Q: The target is a response regulatory domain-containing protein from Pseudomonadota.

Target sequence: MDQRLPPHAPVICVVDDDDAVRRALEFALDLEGFAVETYASGEALLLRTQTDEPACLVIDERLPGVSGFDTLRQLRARHLGVPAILITSHPKPAIRAAAAAAGVPILEKPLLGETLVSAIREAIETRPPN

Starting minibinder: PGALREFYLRNRDPAAFRRIKRRLEDLIAELERKAEEARRAGESRELVEQYEYYARHFQQFLEELEEIERQ

The two are predicted to dock like this:
């Protein structure tokens, strides 16, 4: 396990309340060379105490409790410039408009493979230096 | 497809391949079980289709892994 990751693998935080979906995303992203942290809720991500900043957040928009979008808003009040991608099964027009206004990509589930990986890499590459 | 091949080249370890195969098989079985539970519980069609999508996707990974092993 420890020998398949490069020393500075970018850390991706994945938030989804479904255990099977979290494991699927973790497996797929791990194969792409990312270090993956998974969280079952927005609240759990908000309690993250690790000192390293994640390279990108992948957040299910529809979460019980704090929604994915509200989770991101709270994180951005604490952390500058963390790239994020929202994912959802049925993006309603209001959510699409809010994500667009916030400059946050929103992608439709089910989602694996090149679409997700490309979105993550693009988010990391366009991250403001601050 | 390319992620499994790249992983193999980095690791070059039959034990690592066996671990990945076990993980794929376990994931596929779990996703299929979740689909059946969702159908039985009357959950949304979208949720069932999501589990089935991931199971098919990982079945394709498993087939690719088995092809790599044959080479």
């Amino acid at each position: 396990m420890d020998q398949r990751l490069p020393p500075h693998a970018p850390v991706i935080c994945v938030v989804d309340d479904d255990d099977a979906v979290r494991r699927a995303l973790e497996f797929a992203l791990d194969l792409e060379g990312f270090a993956v942290e998974t969280y079952a809720s927005g609240e759990a991500l908000l309690l993250r105490t690790q000192t390293d900043e994640p390279a990108c957040l992948v957040i299910d928009e529809r979460l019980p409790g704090v929604s994915g979008f509200d989770t991101l808003r709270q994180l951005r009040a604490r952390h500058l410039g963390v790239p994020a991608i929202l994912i959802t099964s049925h993006p309603k027009p209001a959510i699409r408009a809010a994500a667009a206004a916030a400059g946050v990509p929103i992608l439709e589930k089910p989602l694996l493979g090149e679409t997700l990986v490309s979105a993550i890499r693009e988010a990391i590459e366009t991250r403001p230096p601050n | 497809p390319g992620a499994l091949r790249e992983f193999y080249l980095r690791n070059r370890d039959p034990a690592a391949f066996r671990r990945i195969k076990r993980r794929l098989e376990d994931l596929i079985a779990e996703l299929e079980r979740k689909a059946e539970e969702a159908r039985r519980a009357g959950e949304s069609r979208e949720l069932v289709e999501q589990y089935e999508y991931y199971a098919r996707h990982f079945q394709q990974f498993l087939e690719e892994l088995e092809e790599i092993e044959r080479q």

A: All structures and binding effects discussed here are computed, not measured in a laboratory.

Q: What happens with p.Arg10Lys, p.Ile20Glu and p.Tyr54Arg in the binder?

A: Binder Arg10 grazes target Leu31, and Ile20 rests on target Phe27. Binder Tyr54 contacts target Val21, Ala24 and Leu112 and hydrogen-bonds to the backbone of target Leu111. Predicted binding is greatly reduced, so the start remains the running best. No reliable pose emerges, but placing charges against two nonpolar patches is a plausible cause.

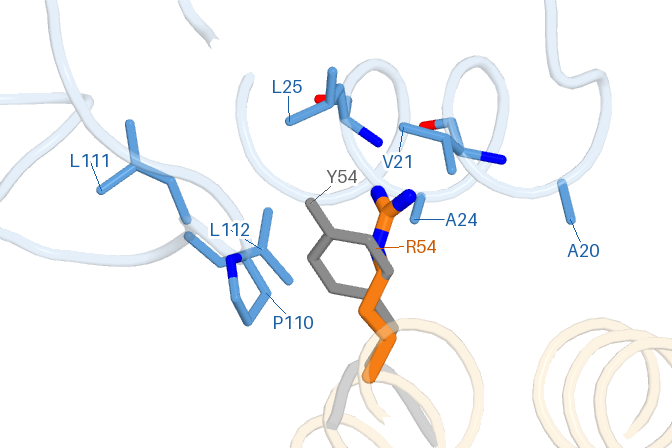
Replacement p.Tyr54Arg overlaid on the earlier pose, with the old side chain gray, the new one orange and target residues, including Val21, Ala24, Leu111 and Leu112, blue. These views use one predicted model apiece and draw its polar contacts as dashes; a bond that most other predictions lack is treated as absent in the text.

Q: What about p.Leu31Val?

A: The binder's Leu31, in helix 2, only brushes target Ala20. Predicted binding is unchanged, and leucine stays. Valine makes the same marginal contact, so shortening the side chain probably costs little.

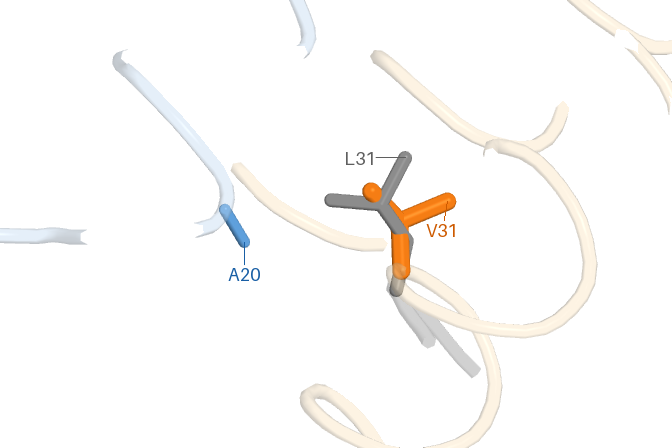
Replacement p.Leu31Val beside target Ala20.

Q: How do p.Leu24Tyr, p.Glu46Arg and p.Tyr53His fare?

A: The original residues lie against target Phe27, His90 and Pro110, respectively. The modelled interface deteriorates, and the variant is dropped. All three contacts persist, and binder Arg46 adds a hydrogen bond to target His90, so the contacts do not explain the decline.

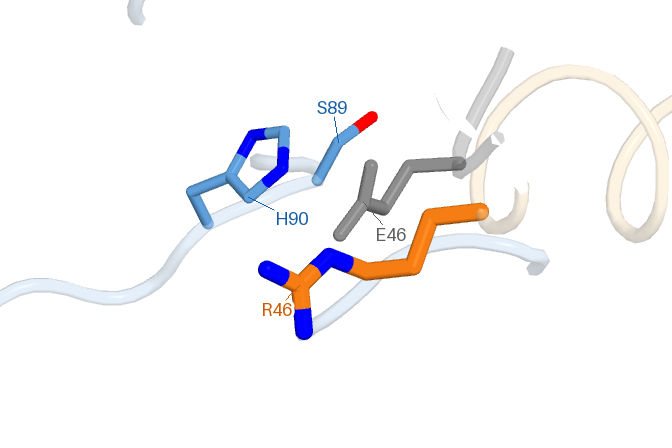
Replacement p.Glu46Arg near target Ser89 and His90.

Q: And p.Phe7Trp, p.Glu46Asp and p.Tyr51Thr?

A: Binder Phe7 touches target Leu31, Glu46 touches target His90, and Tyr51 both packs against and hydrogen-bonds to target Asp18. This variant is expected to be a weaker binder and is set aside. Trp7 keeps its contact and Asp46 hydrogen-bonds to target His90, but binder Leu4 leaves target Leu31. Thr51 seems too short to reach target Asp18, which may contribute.

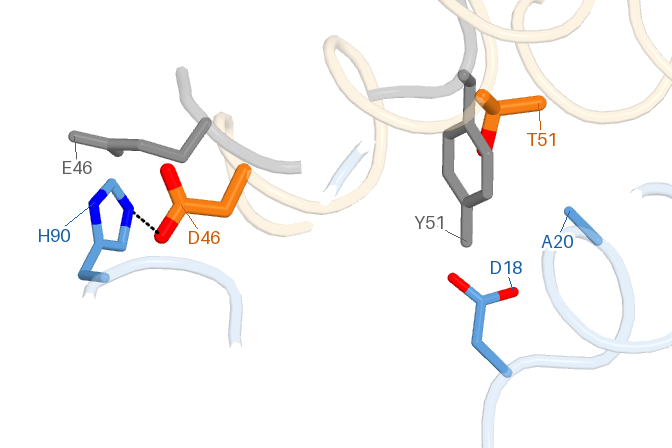
Replacements p.Glu46Asp and p.Tyr51Thr with target Asp18, Ala20 and His90.

Q: What do p.Asn11Arg and p.Tyr53Ala do?

A: Binder Asn11 sits in a loop without lasting target contact, while Tyr53, in helix 3, meets target Pro110. The pair is predicted to be neutral and is not kept. Arg11 finds no partner, and binder Tyr54 and Phe58 lose some packing. Ala53 still reaches target Pro110, suggesting that the ring is dispensable.

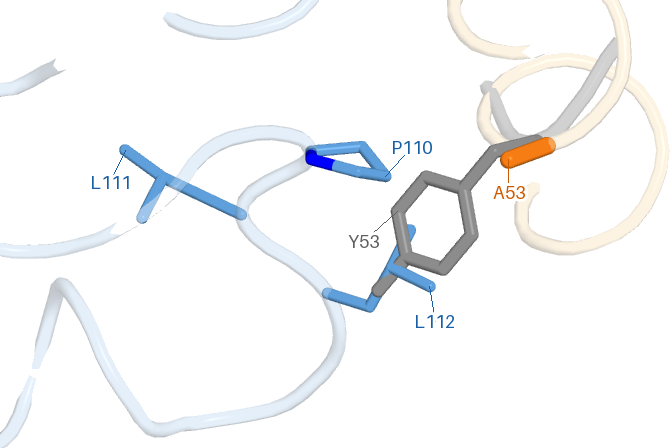
Replacement p.Tyr53Ala beside target Pro110, Leu111 and Leu112.

Q: What about p.Leu24Lys with p.Glu30Met?

A: In binder helix 2, Leu24 leans on target Phe27, while Glu30 touches target Ala20 and forms a salt bridge with target Arg23. Predicted binding is reduced, so the running best stands. Lys24 only skims target Phe27 and Leu31, Met30 trades the bridge for packing, and binder Tyr54 loses its hydrogen bond. A charged lysine probably covers the target's aromatic ring poorly, though its effect is not isolated.

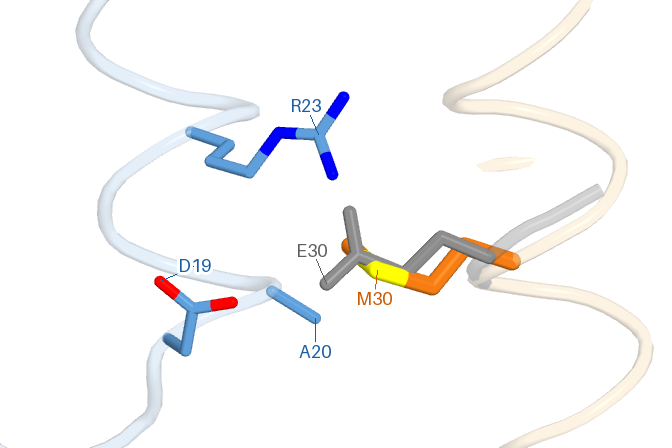
Replacement p.Glu30Met with target Asp19, Ala20 and Arg23.

Q: And p.Arg10Tyr, p.Glu46His and p.Tyr51Phe?

A: Binder Arg10 grazes target Leu31, Glu46 meets target His90, and Tyr51 hydrogen-bonds to target Asp18. The combination is predicted to be deleterious and is dropped. Tyr10 has no stable contact, His46 shifts to target Ser89, and binder Lys34 gains a salt bridge to target Asp18. Phe51 lies against target Asp18 and Val21 but lacks the hydrogen-bonding hydroxyl, a possible cause of the decline.

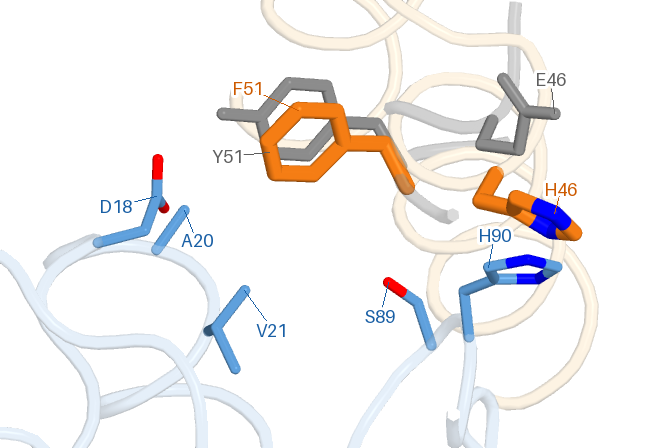
Replacements p.Tyr51Phe and p.Glu46His near target Asp18, Val21, Ser89 and His90.

Q: What does p.Leu9Glu do?

A: Leu9, in binder helix 1, has no persistent target contact. Predicted binding is unchanged, and leucine stays. Binder Lys34 gains a salt bridge to target Asp19, but Glu9 itself remains outside the interface, which probably explains the tolerance.

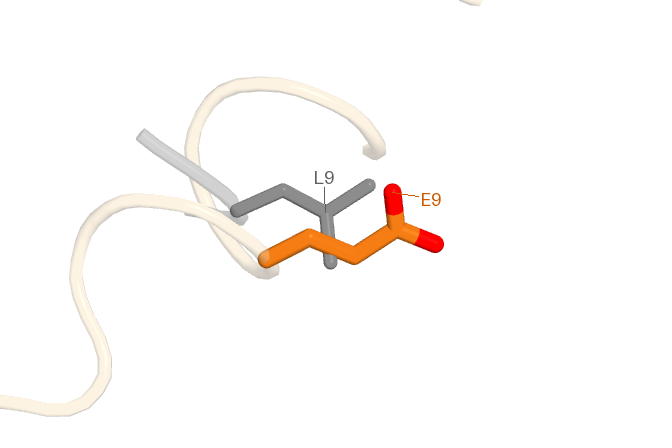
Replacement p.Leu9Glu, with no target residue near enough to draw.

Q: How about p.Gln50Met?

A: Gln50, in binder helix 3, hydrogen-bonds to target Lys109 and touches target Pro110. The replacement is predicted to be neutral and is not retained. Methionine settles against target Val21, and binder Lys34 pairs with target Asp19, so gains may offset losses.

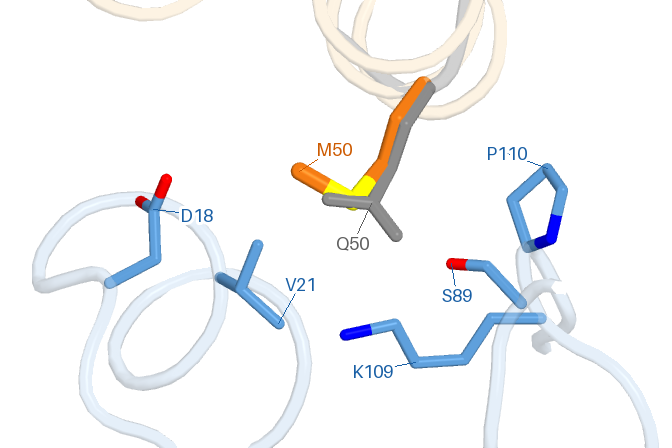
Replacement p.Gln50Met among target residues including Val21, Lys109 and Pro110.

Q: And p.Phe7Leu?

A: Phe7, in binder helix 1, rests against target Leu31. The modelled interface is about as good as before, and phenylalanine stays. Leu7 makes no lasting target contact, suggesting that this piece of packing contributes little.

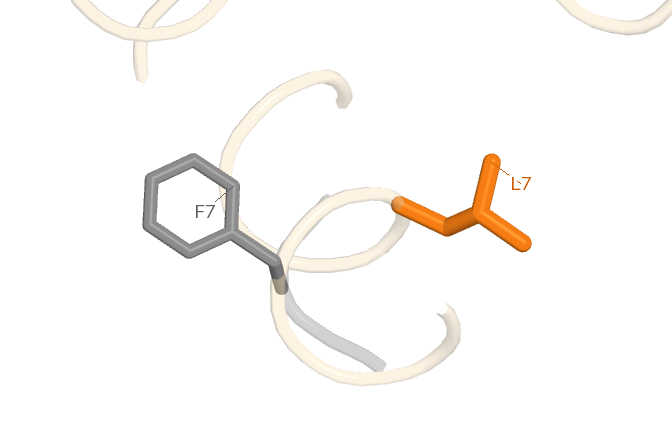
Replacement p.Phe7Leu, with the old binder overlaid on the new pose and no target residue near enough to draw.

Q: What happens with p.Leu4Val and p.Phe58Trp?

A: Binder Leu4 touches target Leu31, while Phe58, in helix 3, nestles among target Ala24, Phe27 and Leu112. The variant is expected to be a weaker binder and is discarded. Val4 loses contact, and Trp58 meets target Phe27, Ala28 and Leu31, giving up Ala24 and Leu112. The larger ring may fit the original site poorly, though either replacement could be responsible.

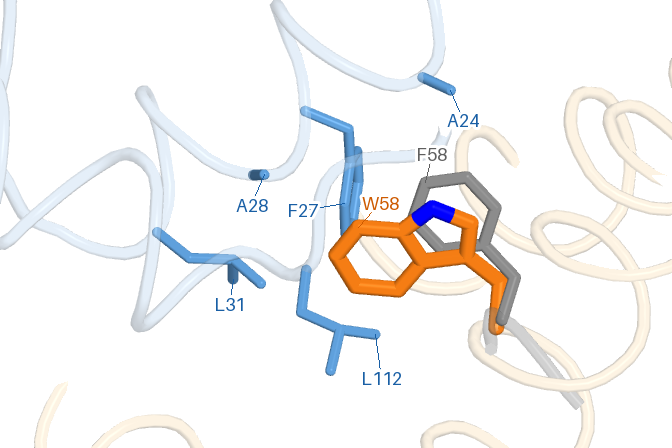
Replacement p.Phe58Trp with target Ala24, Phe27, Ala28, Leu31 and Leu112.

Q: What about p.Glu30Gln with p.Lys34Met?

A: Both original residues touch target Ala20, and Glu30 also bridges to target Arg23. Predicted binding is unchanged, leaving the start as the running best. Gln30 hydrogen-bonds to target Asp19 and Arg23, perhaps compensating for the salt bridge. Met34 only brushes target Ala20, and binder Glu46 gains a hydrogen bond to target Ser89.

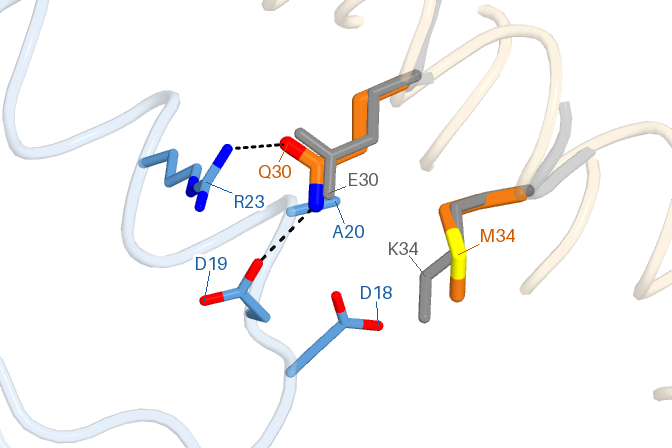
Replacements p.Glu30Gln and p.Lys34Met near target Asp18, Asp19, Ala20 and Arg23.

Q: And p.Glu30Phe?

A: Again, binder Glu30 starts against target Ala20, paired with target Arg23. The modelled interface improves, and this variant becomes the running best. Phe30 spreads across target Asp19, Ala20 and Arg23, and binder Tyr51 gains packing against target Ala20, although binder Tyr54 loses its hydrogen bond. A broad ring plausibly covers this helix surface better than glutamate, since even charged residues offer carbon atoms to pack against.

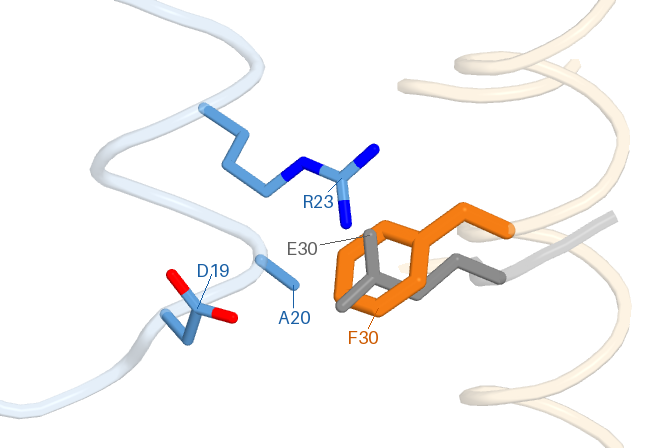
Replacement p.Glu30Phe with target Asp19, Ala20 and Arg23.

Q: How do p.Glu6Arg, p.Ile20Met and p.Phe61Gln fare?

A: In the running best, Glu6 has no stable target contact, Ile20 only grazes target Phe27, and Phe61 lies against target Phe27 and Leu31. Predicted binding is improved, and all three are carried forward. Arg6 forms a salt bridge with target Glu32, and Met20 covers target Phe27 and Leu31, which Gln61 only skims. Binder Arg10 also hydrogen-bonds to the backbone of target Leu31. Charge pairing and flexible methionine packing may outweigh the lost ring, but no single replacement can be credited.

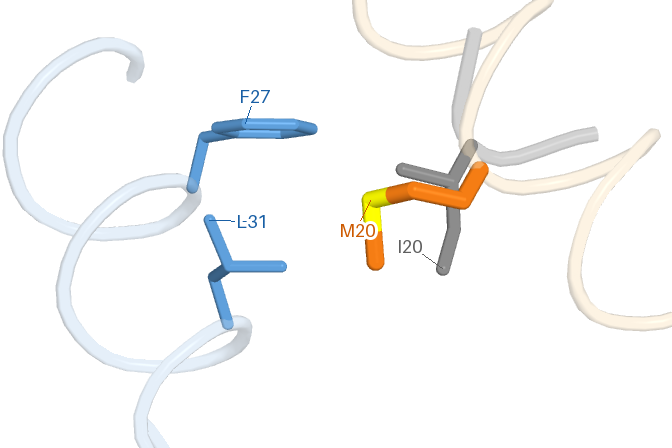
Replacement p.Ile20Met beside target Phe27 and Leu31.

Q: What about p.Arg23Val, p.Tyr51Ala and p.His57Ile?

A: The binder's Arg23 lies on target Phe27 and bridges to target Asp30. Its Tyr51 hydrogen-bonds to target Asp18, and its His57 touches target Leu112. The modelled interface deteriorates sharply, so the running best stands. Val23 keeps the packing without the bridge, Ala51 hardly reaches target Ala20, and Ile57 loses contact. Binder Phe30 and Lys34 also slip off target Ala20. These combined losses probably outweigh new polar contacts from binder Lys34 and Gln50 to target Asp18.

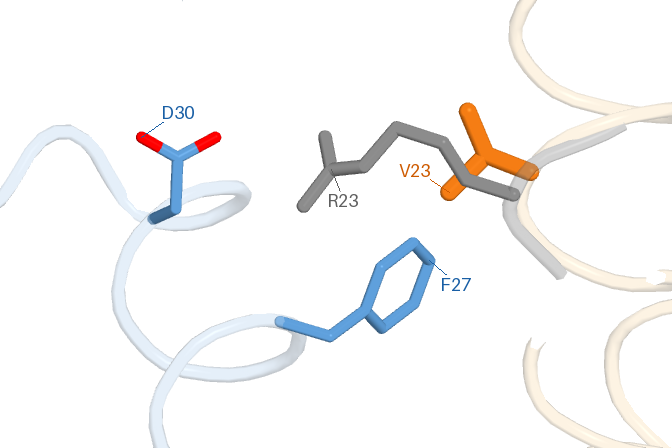
Replacement p.Arg23Val with target Phe27 and Asp30.

Q: And p.Tyr53Ala with p.Leu65Phe?

A: In binder helix 3, Tyr53 now touches target Pro110 and Leu112, while Leu65 has no lasting target contact. The pair is predicted to be beneficial and joins the running best. Ala53 only brushes those residues, and Phe65 stays off the target. Binder Tyr54 regains its hydrogen bond to target Leu111, while binder Leu4 and Phe58 lose some packing. The helix may settle differently, but p.Tyr53Ala also appears in a neutral variant, so the cause is uncertain.

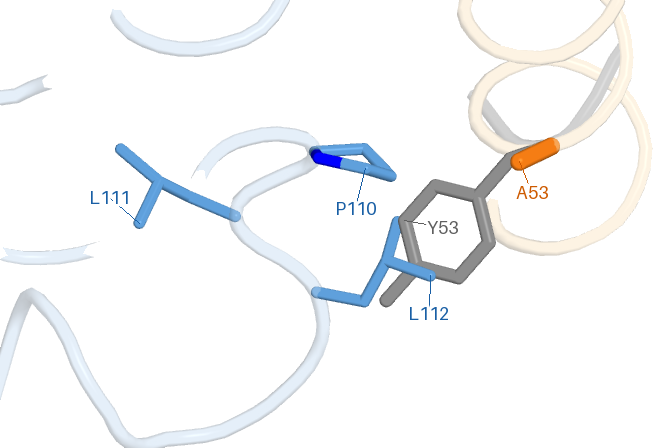
Replacement p.Tyr53Ala near target Pro110, Leu111 and Leu112.

Q: Which design is best overall?

A: The one carrying p.Glu6Arg, p.Ile20Met, p.Glu30Phe, p.Tyr53Ala, p.Phe61Gln and p.Leu65Phe. It is expected to be a much stronger binder than the start, and its interface is modelled with confidence.

Its sequence: PGALRRFYLRNRDPAAFRRMKRRLEDLIAFLERKAEEARRAGESRELVEQYEAYARHFQQQLEEFEEIERQ

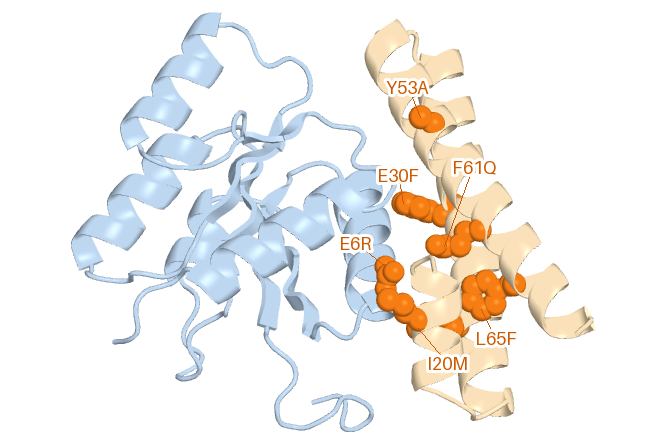
The final complex, with the target pale blue, the binder pale orange and side chains that differ from the start as orange spheres.

Q: What does this target want from a binder?

A: The predictions favor nonpolar cover over target Ala24, Phe27 and Leu31, supplied by binder Met20, Leu24, Leu27 and Phe58, with binder Tyr54 and His57 against the target loop around Leu112. Phenylalanine at binder position 30, spanning target Asp19, Ala20 and Arg23, is the only gain traced to a single replacement.

Around that core, they favor polar partners for the target's acids: binder Arg6 for Glu32 and Glu114, binder Arg23 for Asp30, and binder Tyr51 for Asp18. Binder positions 7, 9, 31 and 50 tolerate the single replacements tried, and position 53 needs no ring.

They disfavor variants that put charges at binder positions 20, 24 or 54, enlarge Phe58, or replace Tyr51 or Glu46, although each of these cautions rests on combined replacements.